# Nanobody variants against a Rieske domain-containing protein

The target is a Rieske domain-containing protein from Canalipalpata.

Target sequence: MATEQWQHIGSEETLKTKPCNRLHAEDDKRYDLVLVYVRGQFYAMEAWCSHAGGPLFKGDIEDFNGRPHIQCPWHGYLFDAETGKNQLGIKQEMFPTKVENGQVYVQYRCALCTSPFPKS

Starting nanobody, numbered sequentially rather than by an antibody scheme: QVQLQESGGGLVQPGGSLRLSCAASGRISSNNTWSWFRQAPGKEREFVAVAPSIDGLTFYADSVQGRFTVSRDDAKNTVYLQMNSLKPEDTAVYYCAIINVYSEGDFRKYWGQGTQVTVSS

The two are predicted to dock like this:
């Protein structure tokens, strides 16, 4: 946890074309993330809604109280795309991102990929 | 397929009230979530209210909290938005949406056509 590595995701040019990209976690799908592109920045958030486990990467980005939010496709809960906070007090954990030389990275415990990892 | 139709929009004076309705045709899932959105001219669509059917809580945008109330009539496959103490800034096209959850991996979102609400003196 204290020394999690930067995981390479892909090119900024490609990734910014969709507001949400599912990031598959190598170890287990429970650790999947959603990579969100809003207001010119990338943010990384837990993929599964903290309320009931709905897939946030399938949600729409909606304007809520003047800020971009992901709306969970199951119960409609809205999570601030930049902070992970929800108005009812639940939240999604956020993970550091960076862009270097046109490439996007997320600091995380395992490898991440926009495509599913091969099953063994 | 599910189709949604909003109704109840119109012209009202500031301080007035309107009740919007949104009826779904077709069979909807028992696990579903209704939402209301609105879009004023030249602005992005914004969230107004959500009413989930199971294990969820209703909540509202700050700008309408305390003035608008969302409610459901599941027997009629209808959601309502009671709008009280209306202000000129509430002027917008109002849209309903429903998310039908059929299973963990099978859910679909449908949108209505919109109904105009105009609040002016």
């Amino acid at each position: 946890m204290a020394t999690e590595q930067w995981q390479h995701i892909g090119s900024e040019e490609t990734l910014k074309t969709k507001p949400c990209n599912r990031l598959h976690a190598e170890d287990d799908k429970r650790y999947d993330l959603v990579l969100v592109y809003v207001r010119g920045q990338f943010y990384a958030m837990e993929a599964w809604c903290s309320h009931a486990g709905g897939p946030l990467f399938k949600g729409d980005i909606e304007d809520f109280n003047g800020r971009p939010h992901i709306q969970c496709p199951w119960h409609g809960y809205l999570f601030d795309a930049e902070t992970g906070k929800n108005q009812l007090g639940i939240k999604q954990e956020m993970f550091p991102t960076k862009v270097e030389n046109g490439q996007v990275y997320v600091q995380y415990r395992c490898a991440l990929c926009t495509s599913p990892f091969p099953k063994s | 397929q599910v189709q949604l139709q909003e109704s109840g929009g119109g012209l009202v004076q500031p301080g007035g009230s309107l009740r919007l309705s949104c009826a779904a045709s077709g069979r909807i899932s028992s696990n579903n979530t209704w939402s209301w959105f609105r879009q004023a001219p030249g602005k992005e669509r914004e969230f107004v209210a959500v009413a989930p059917s199971i294990d969820g809580l209703t909540f509202y945008a700050d700008s309408v909290q305390g003035r608008f109330t969302v409610s459901r009539d599941d027997a009629k496959n209808t959601v309502y938005l009671q709008m009280n103490s209306l202000k000129p800034e509430d002027t917008a096209v109002y849209y309903c949406a429903i998310i039908n959850v059929y299973s963990e991996g099978d859910f679909r979102k449908y949108w209505g056509q919109g109904t105009q609400v105009t609040v002016s003196s």

Every structure and binding outcome here is a computed prediction; none is a laboratory measurement.

## 1. D55N, L57I and F59G

In the binder's CDR2, D55 and L57 form backbone hydrogen bonds to target H51 and Y77, L57 touches L88, and F59 rests against F64, Y77, L78 and L88. What follows from changing all three?

Result: The variant is predicted to bind far more weakly, and the calculation cannot place it reliably. Stripping F59's ring from a hydrophobic patch is a plausible cause, though untested alone.

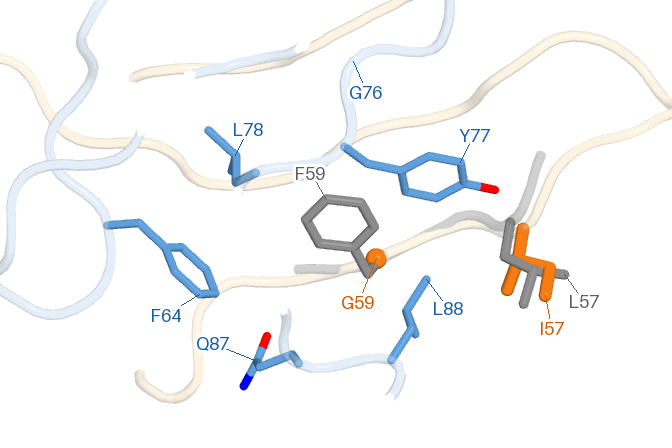
F59G and L57I near target F64, Y77, L78 and L88, with old side chains gray, new ones orange and target residues blue. These views use one predicted model apiece and draw its polar contacts as dashes; the discussion ignores those that don't recur across predictions.

## 2. I28L and N31D

In CDR1, I28 has no lasting target contact and N31 only grazes target H75. Do changes this peripheral matter?

Result: The modelled interaction gets stronger, and this variant becomes the incumbent, the design to beat. L28 stays clear of the target, while D31 hydrogen-bonds to H75. A carboxylate is a good acceptor for histidine, which may explain the pair's gain.

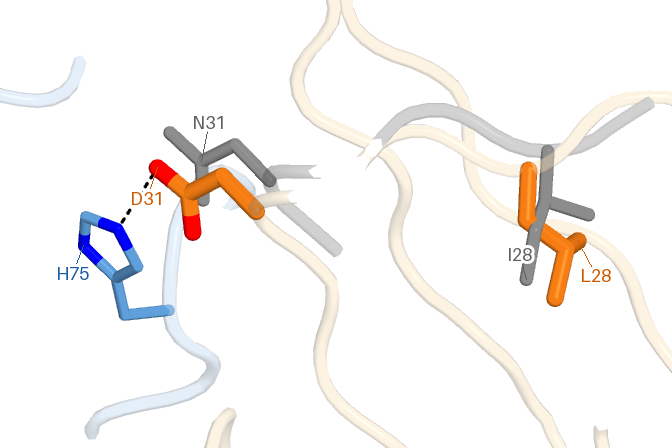
N31D and I28L, with target H75.

## 3. F107D

F107, in CDR3, lies against target P55, K58, P73 and W74. With that lysine nearby, how does aspartate fare?

Result: The calculation disfavors it. D107 touches only P73, and binder I99 and E104 lose W74. A short, charged group probably suits this largely nonpolar surface poorly.

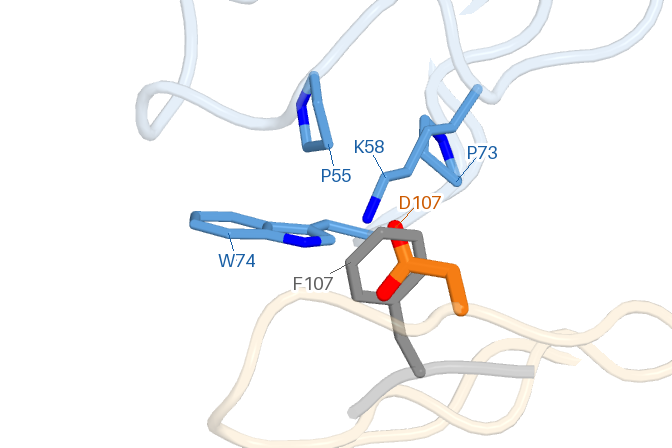
F107D beside target P55, K58, P73 and W74.

## 4. D31Y, S35T and K109R

Binder D31 hydrogen-bonds to target H75, and S35 to Q71. K109, in CDR3, also bonds to Q71 and forms salt bridges with D60 and E62. Is there room for larger side chains?

Result: Predicted binding is much weaker. Those bonds all survive, but binder I99, E104 and F107 lose target W74. The added bulk may shift CDR3, though no single change can be blamed.

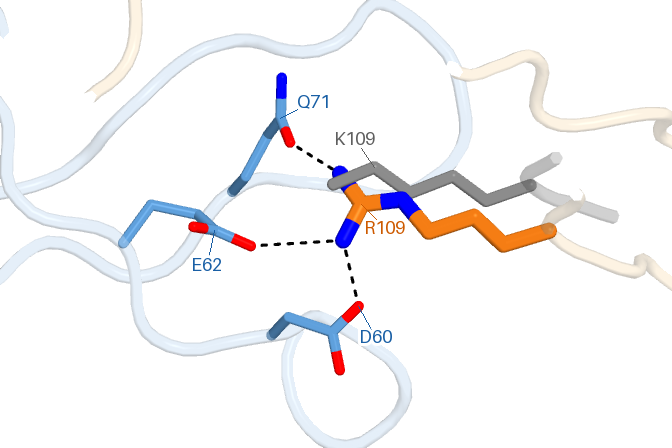
K109R with target D60, E62 and Q71.

## 5. P52G

P52, in CDR2, makes no persistent contact with the target. What does swapping rigid proline for flexible glycine do?

Result: The variant is predicted to bind more tightly and becomes the incumbent. G52 makes no steady contact either, but binder D55 gains a hydrogen bond to target H51, and L57 settles against Y77. A freer backbone may let the loop fit better.

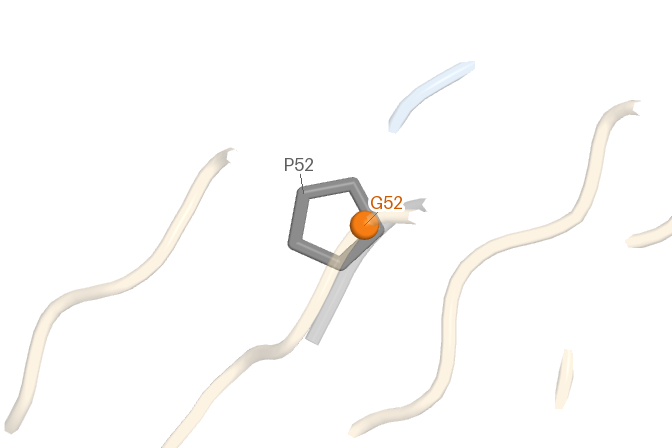
P52G, with no target residue near enough to draw.

## 6. F107K

Binder F107 still covers target P55, K58, P73 and W74. Can lysine's long chain stand in for the ring?

Result: The modelled interaction gets far weaker. K107 keeps P73 and W74 but loses P55 and K58. As with aspartate, a charge seems ill suited here, and target K58 may repel this one.

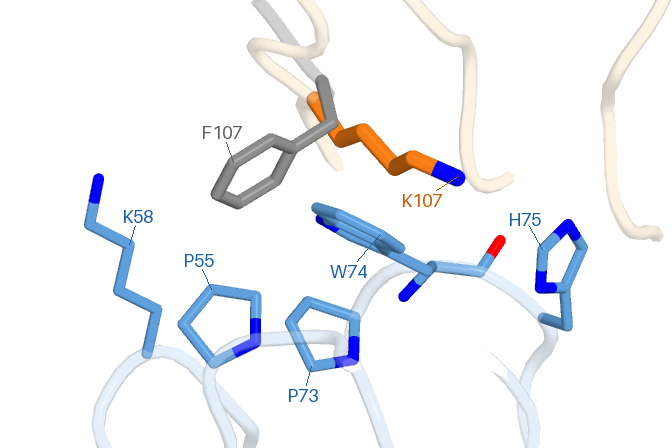
F107K near target P55, K58, P73 and W74.

## 7. N100V, G105D and R108S

None of these CDR3 residues touches the target consistently. Does replacing them make a difference?

Result: The calculation favors the variant, which becomes the incumbent. The new residues also lack steady contacts, so the interface offers no explanation. An effect on loop shape or charge is possible.

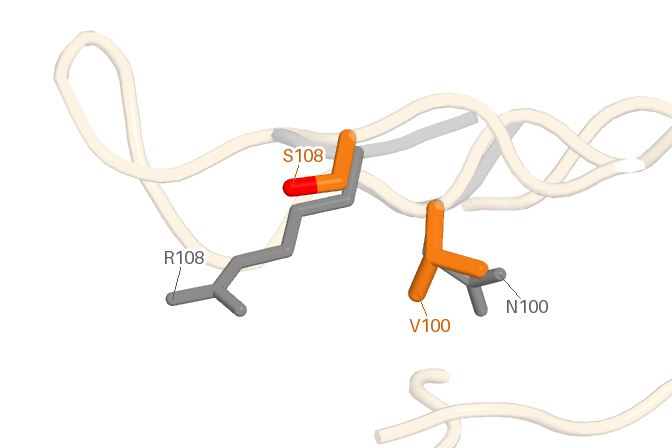
N100V and R108S, with no target residue within drawing range.

## 8. D55G

Binder D55 now hydrogen-bonds to target H51 and Y77 and leans on H51. How much is its side chain worth?

Result: Predicted binding is essentially unchanged, so the incumbent stays. G55 gives up those contacts, while binder L57 picks up target L88. Exposed hydrogen bonds compete with water and may be worth little.

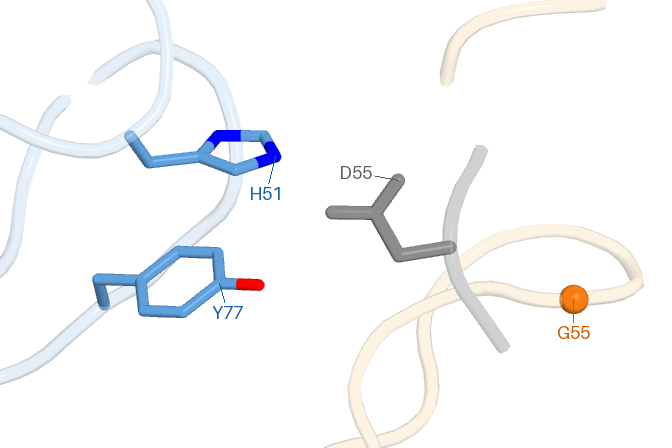
D55G beside target H51 and Y77.

## 9. S35L, F59Y and F107Y

Binder S35 bonds to target Q71, F59 sits against F64, L78, Q87 and L88, and F107 covers P55, K58, P73 and W74. What happens with leucine and two tyrosines?

Result: The modelled interaction is about as strong, and the incumbent remains. L35 merely brushes Q71, Y59 keeps its partners, and Y107 retains P73 and W74. Similar rings appear tolerated, and the serine's bond seems dispensable in this combination.

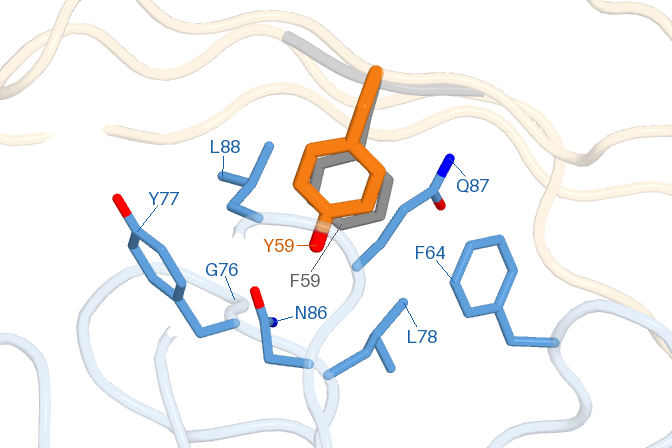
F59Y among target F64, Y77, L78, Q87 and L88.

## 10. S35G, I54L and F59Y

Binder S35 bonds to target Q71, I54 in CDR2 just reaches H75, and F59 occupies the patch around L78. How does Y59 fare in different company?

Result: This variant is predicted to bind more weakly. Y59 adds hydrogen bonds to the backbone of target G76 and L78, but G35 and L54 have no steady contacts. Since tyrosine was tolerated before, the other changes are likelier causes.

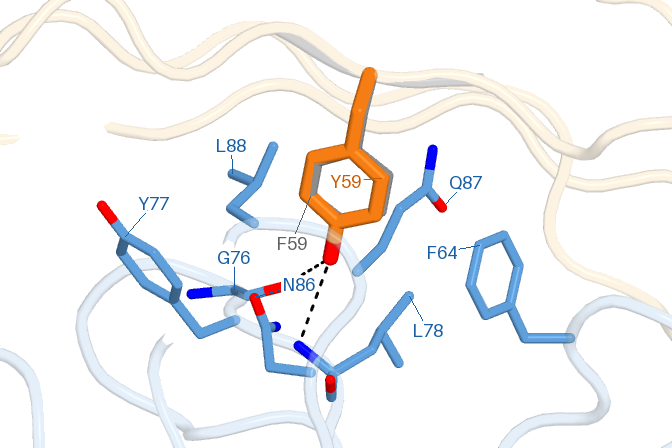
F59Y with target F64, G76, L78, Q87 and L88.

## 11. V101M and F107H

Both CDR3 residues touch target W74, and F107 also meets P55, K58 and P73. Will methionine and a smaller, polar ring serve?

Result: The calculation strongly disfavors the pair. M101 stays on W74, and H107 touches P73 and W74, hydrogen-bonding to the latter, but loses P55 and K58. Histidine may be too polar, although methionine could share the blame.

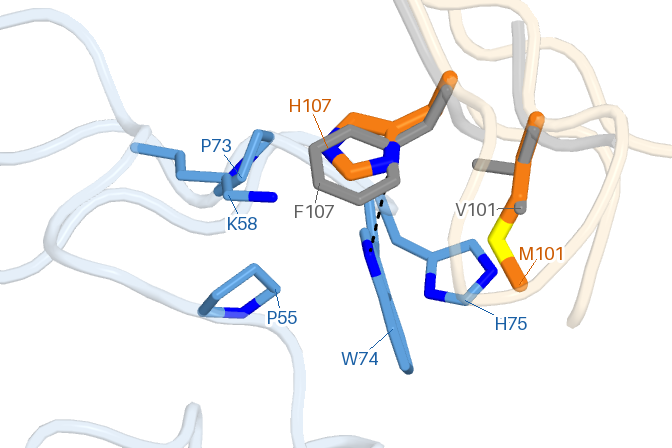
F107H and V101M near target P55, K58, P73 and W74.

## 12. D31E, T33D and F107Q

In CDR1, D31 bonds to target H75 and T33 rests on it, while F107 covers the surface around P73 and W74. What does a more polar set do?

Result: Binding is predicted to be far weaker. E31 and D33 keep H75, and Q107 hydrogen-bonds to W74 but leaves P55 and K58. The new bond probably cannot replace a nonpolar ring, and the added CDR1 charge may also cost something.

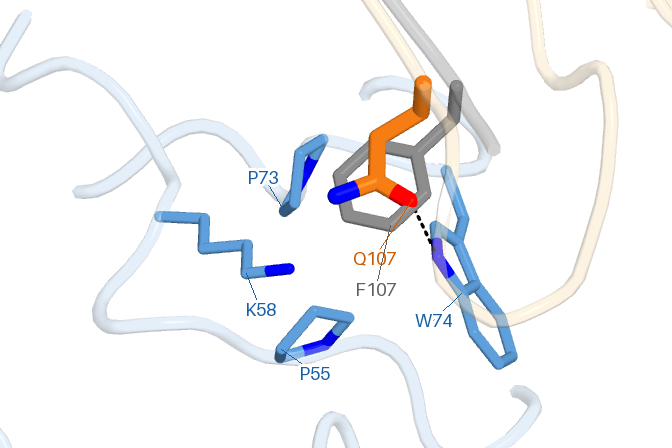
F107Q against target P55, K58, P73 and W74.

## 13. D31G, V101I and F107M

Binder D31 bonds to target H75, while V101 and F107 share W74. What if the bonding side chain goes and the other two stay hydrophobic?

Result: The modelled interaction weakens sharply. I101 and M107 keep their predecessors' partners, but G31 and binder T33 both lose H75. That loss may matter, as may methionine's lack of a flat ring.

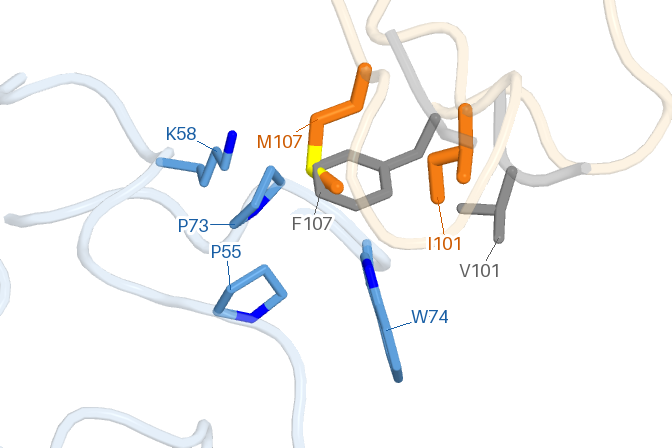
F107M and V101I with target P55, K58, P73 and W74.

## 14. F59I, F107W and K109Q

Binder F59 and F107 each cover a hydrophobic patch, and K109 engages target D60, E62 and Q71. How do reshaped side chains and a neutral residue at 109 compare?

Result: The variant is heavily disfavored by the calculation. W107 keeps the same partners, but I59 loses L78 and Q87, and Q109 forms no salt bridges. Either loss could contribute, and tryptophan may still fit poorly.

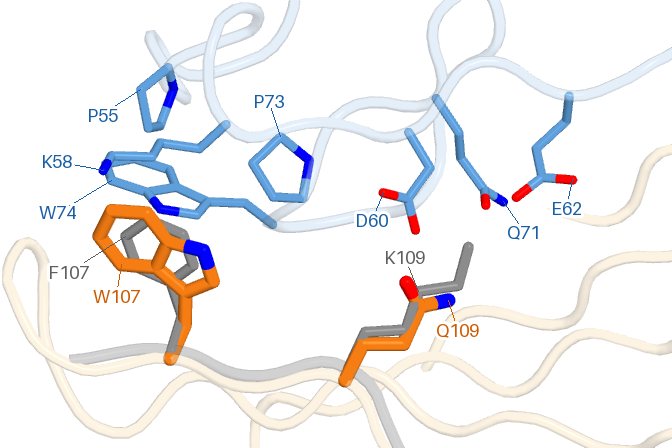
F107W and K109Q near target D60, E62, Q71, P73 and W74.

## 15. I99V and F107S

In CDR3, I99 and F107 both press on target P73 and W74. What comes of shrinking them together?

Result: The variant is predicted to bind much more weakly. V99 keeps only P73, S107 scarcely reaches K58, and binder D31 and T33 lose H75. Small side chains probably leave this surface poorly covered.

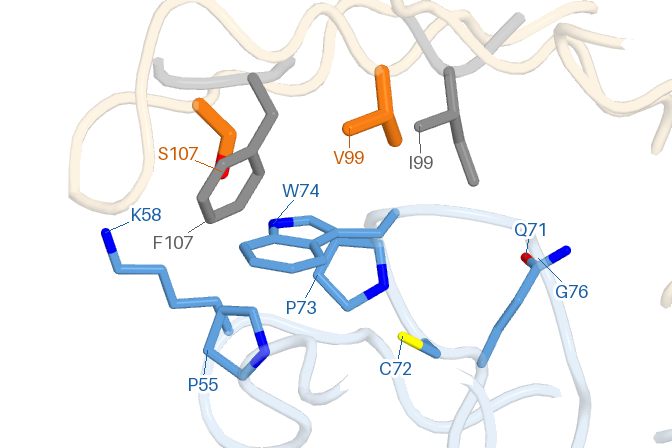
F107S and I99V beside target P55, K58, P73 and W74.

## 16. E104R

E104, in CDR3, lies along target W74. Does reversing its charge matter?

Result: The modelled interaction hardly changes, and the incumbent stands. R104 lies on W74 too, suggesting that the contact relies on the side chain's carbon atoms more than its charge.

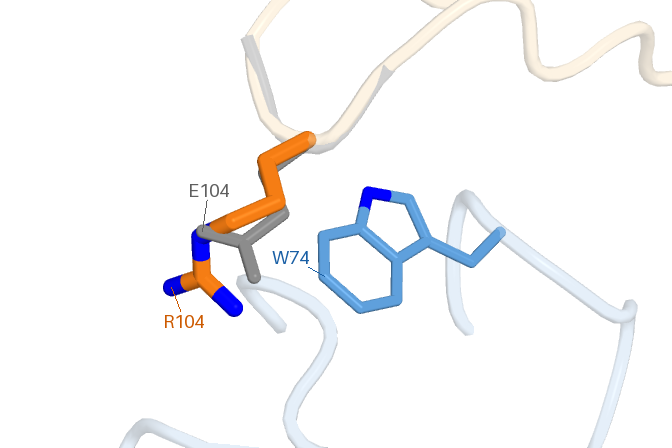
E104R with target W74.

## 17. T33I and L57R

Binder T33 rests on target H75, and L57 on Y77. What do isoleucine and arginine make of these neighbors?

Result: Predicted binding weakens greatly. I33 spreads over W74, H75 and G76, and R57 hydrogen-bonds to Y77, yet binder D31, D55 and F59 lose interactions with H75, H51 and F64, respectively. The new side chains may displace their neighbors.

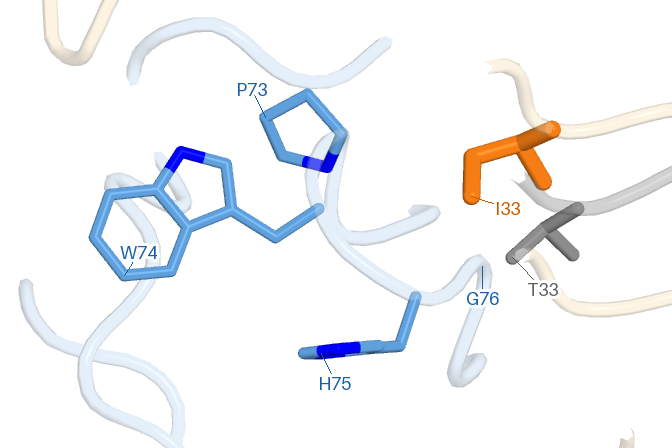
T33I near target P73, W74, H75 and G76.

## What the predictions favor

The best design is variant 7, carrying I28L, N31D, P52G, N100V, G105D and R108S. It is predicted to bind far more tightly than the starting nanobody, with a confidently modelled interface.

Final sequence: QVQLQESGGGLVQPGGSLRLSCAASGRLSSDNTWSWFRQAPGKEREFVAVAGSIDGLTFYADSVQGRFTVSRDDAKNTVYLQMNSLKPEDTAVYYCAIIVVYSEDDFSKYWGQGTQVTVSS

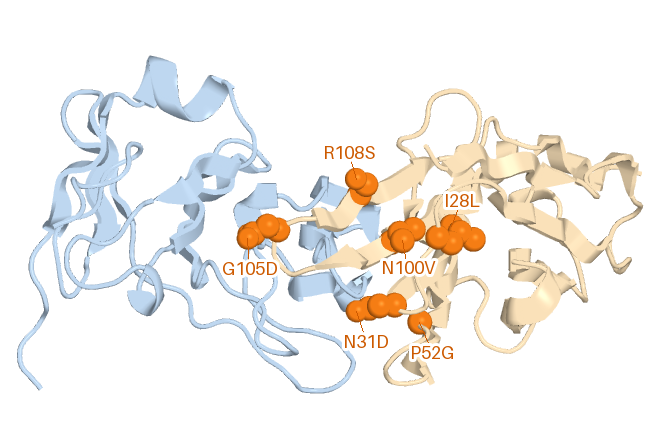
The final complex, with the target pale blue, the binder pale orange and changed side chains as orange spheres.

The predictions favor hydrophobic cover for target P73 and W74 from binder I99, V101 and especially F107. They also favor an aromatic ring at binder 59, beside framework F47, against target F64 and L78. Tyrosine appears tolerated at 59 and 107.

The preferred design pairs binder D31 and T33 with target H75, K109 with D60, E62 and Q71, and framework R45 with E62, though these pairings were never tested alone. Glycine is favored over proline at binder 52, while positions 55 and 104 seem permissive.

The calculations argue most clearly against a charge at binder 107. Evidence from combined changes also cautions against small or nonaromatic residues at 59 and 107, and against adding contacts at the expense of existing ones.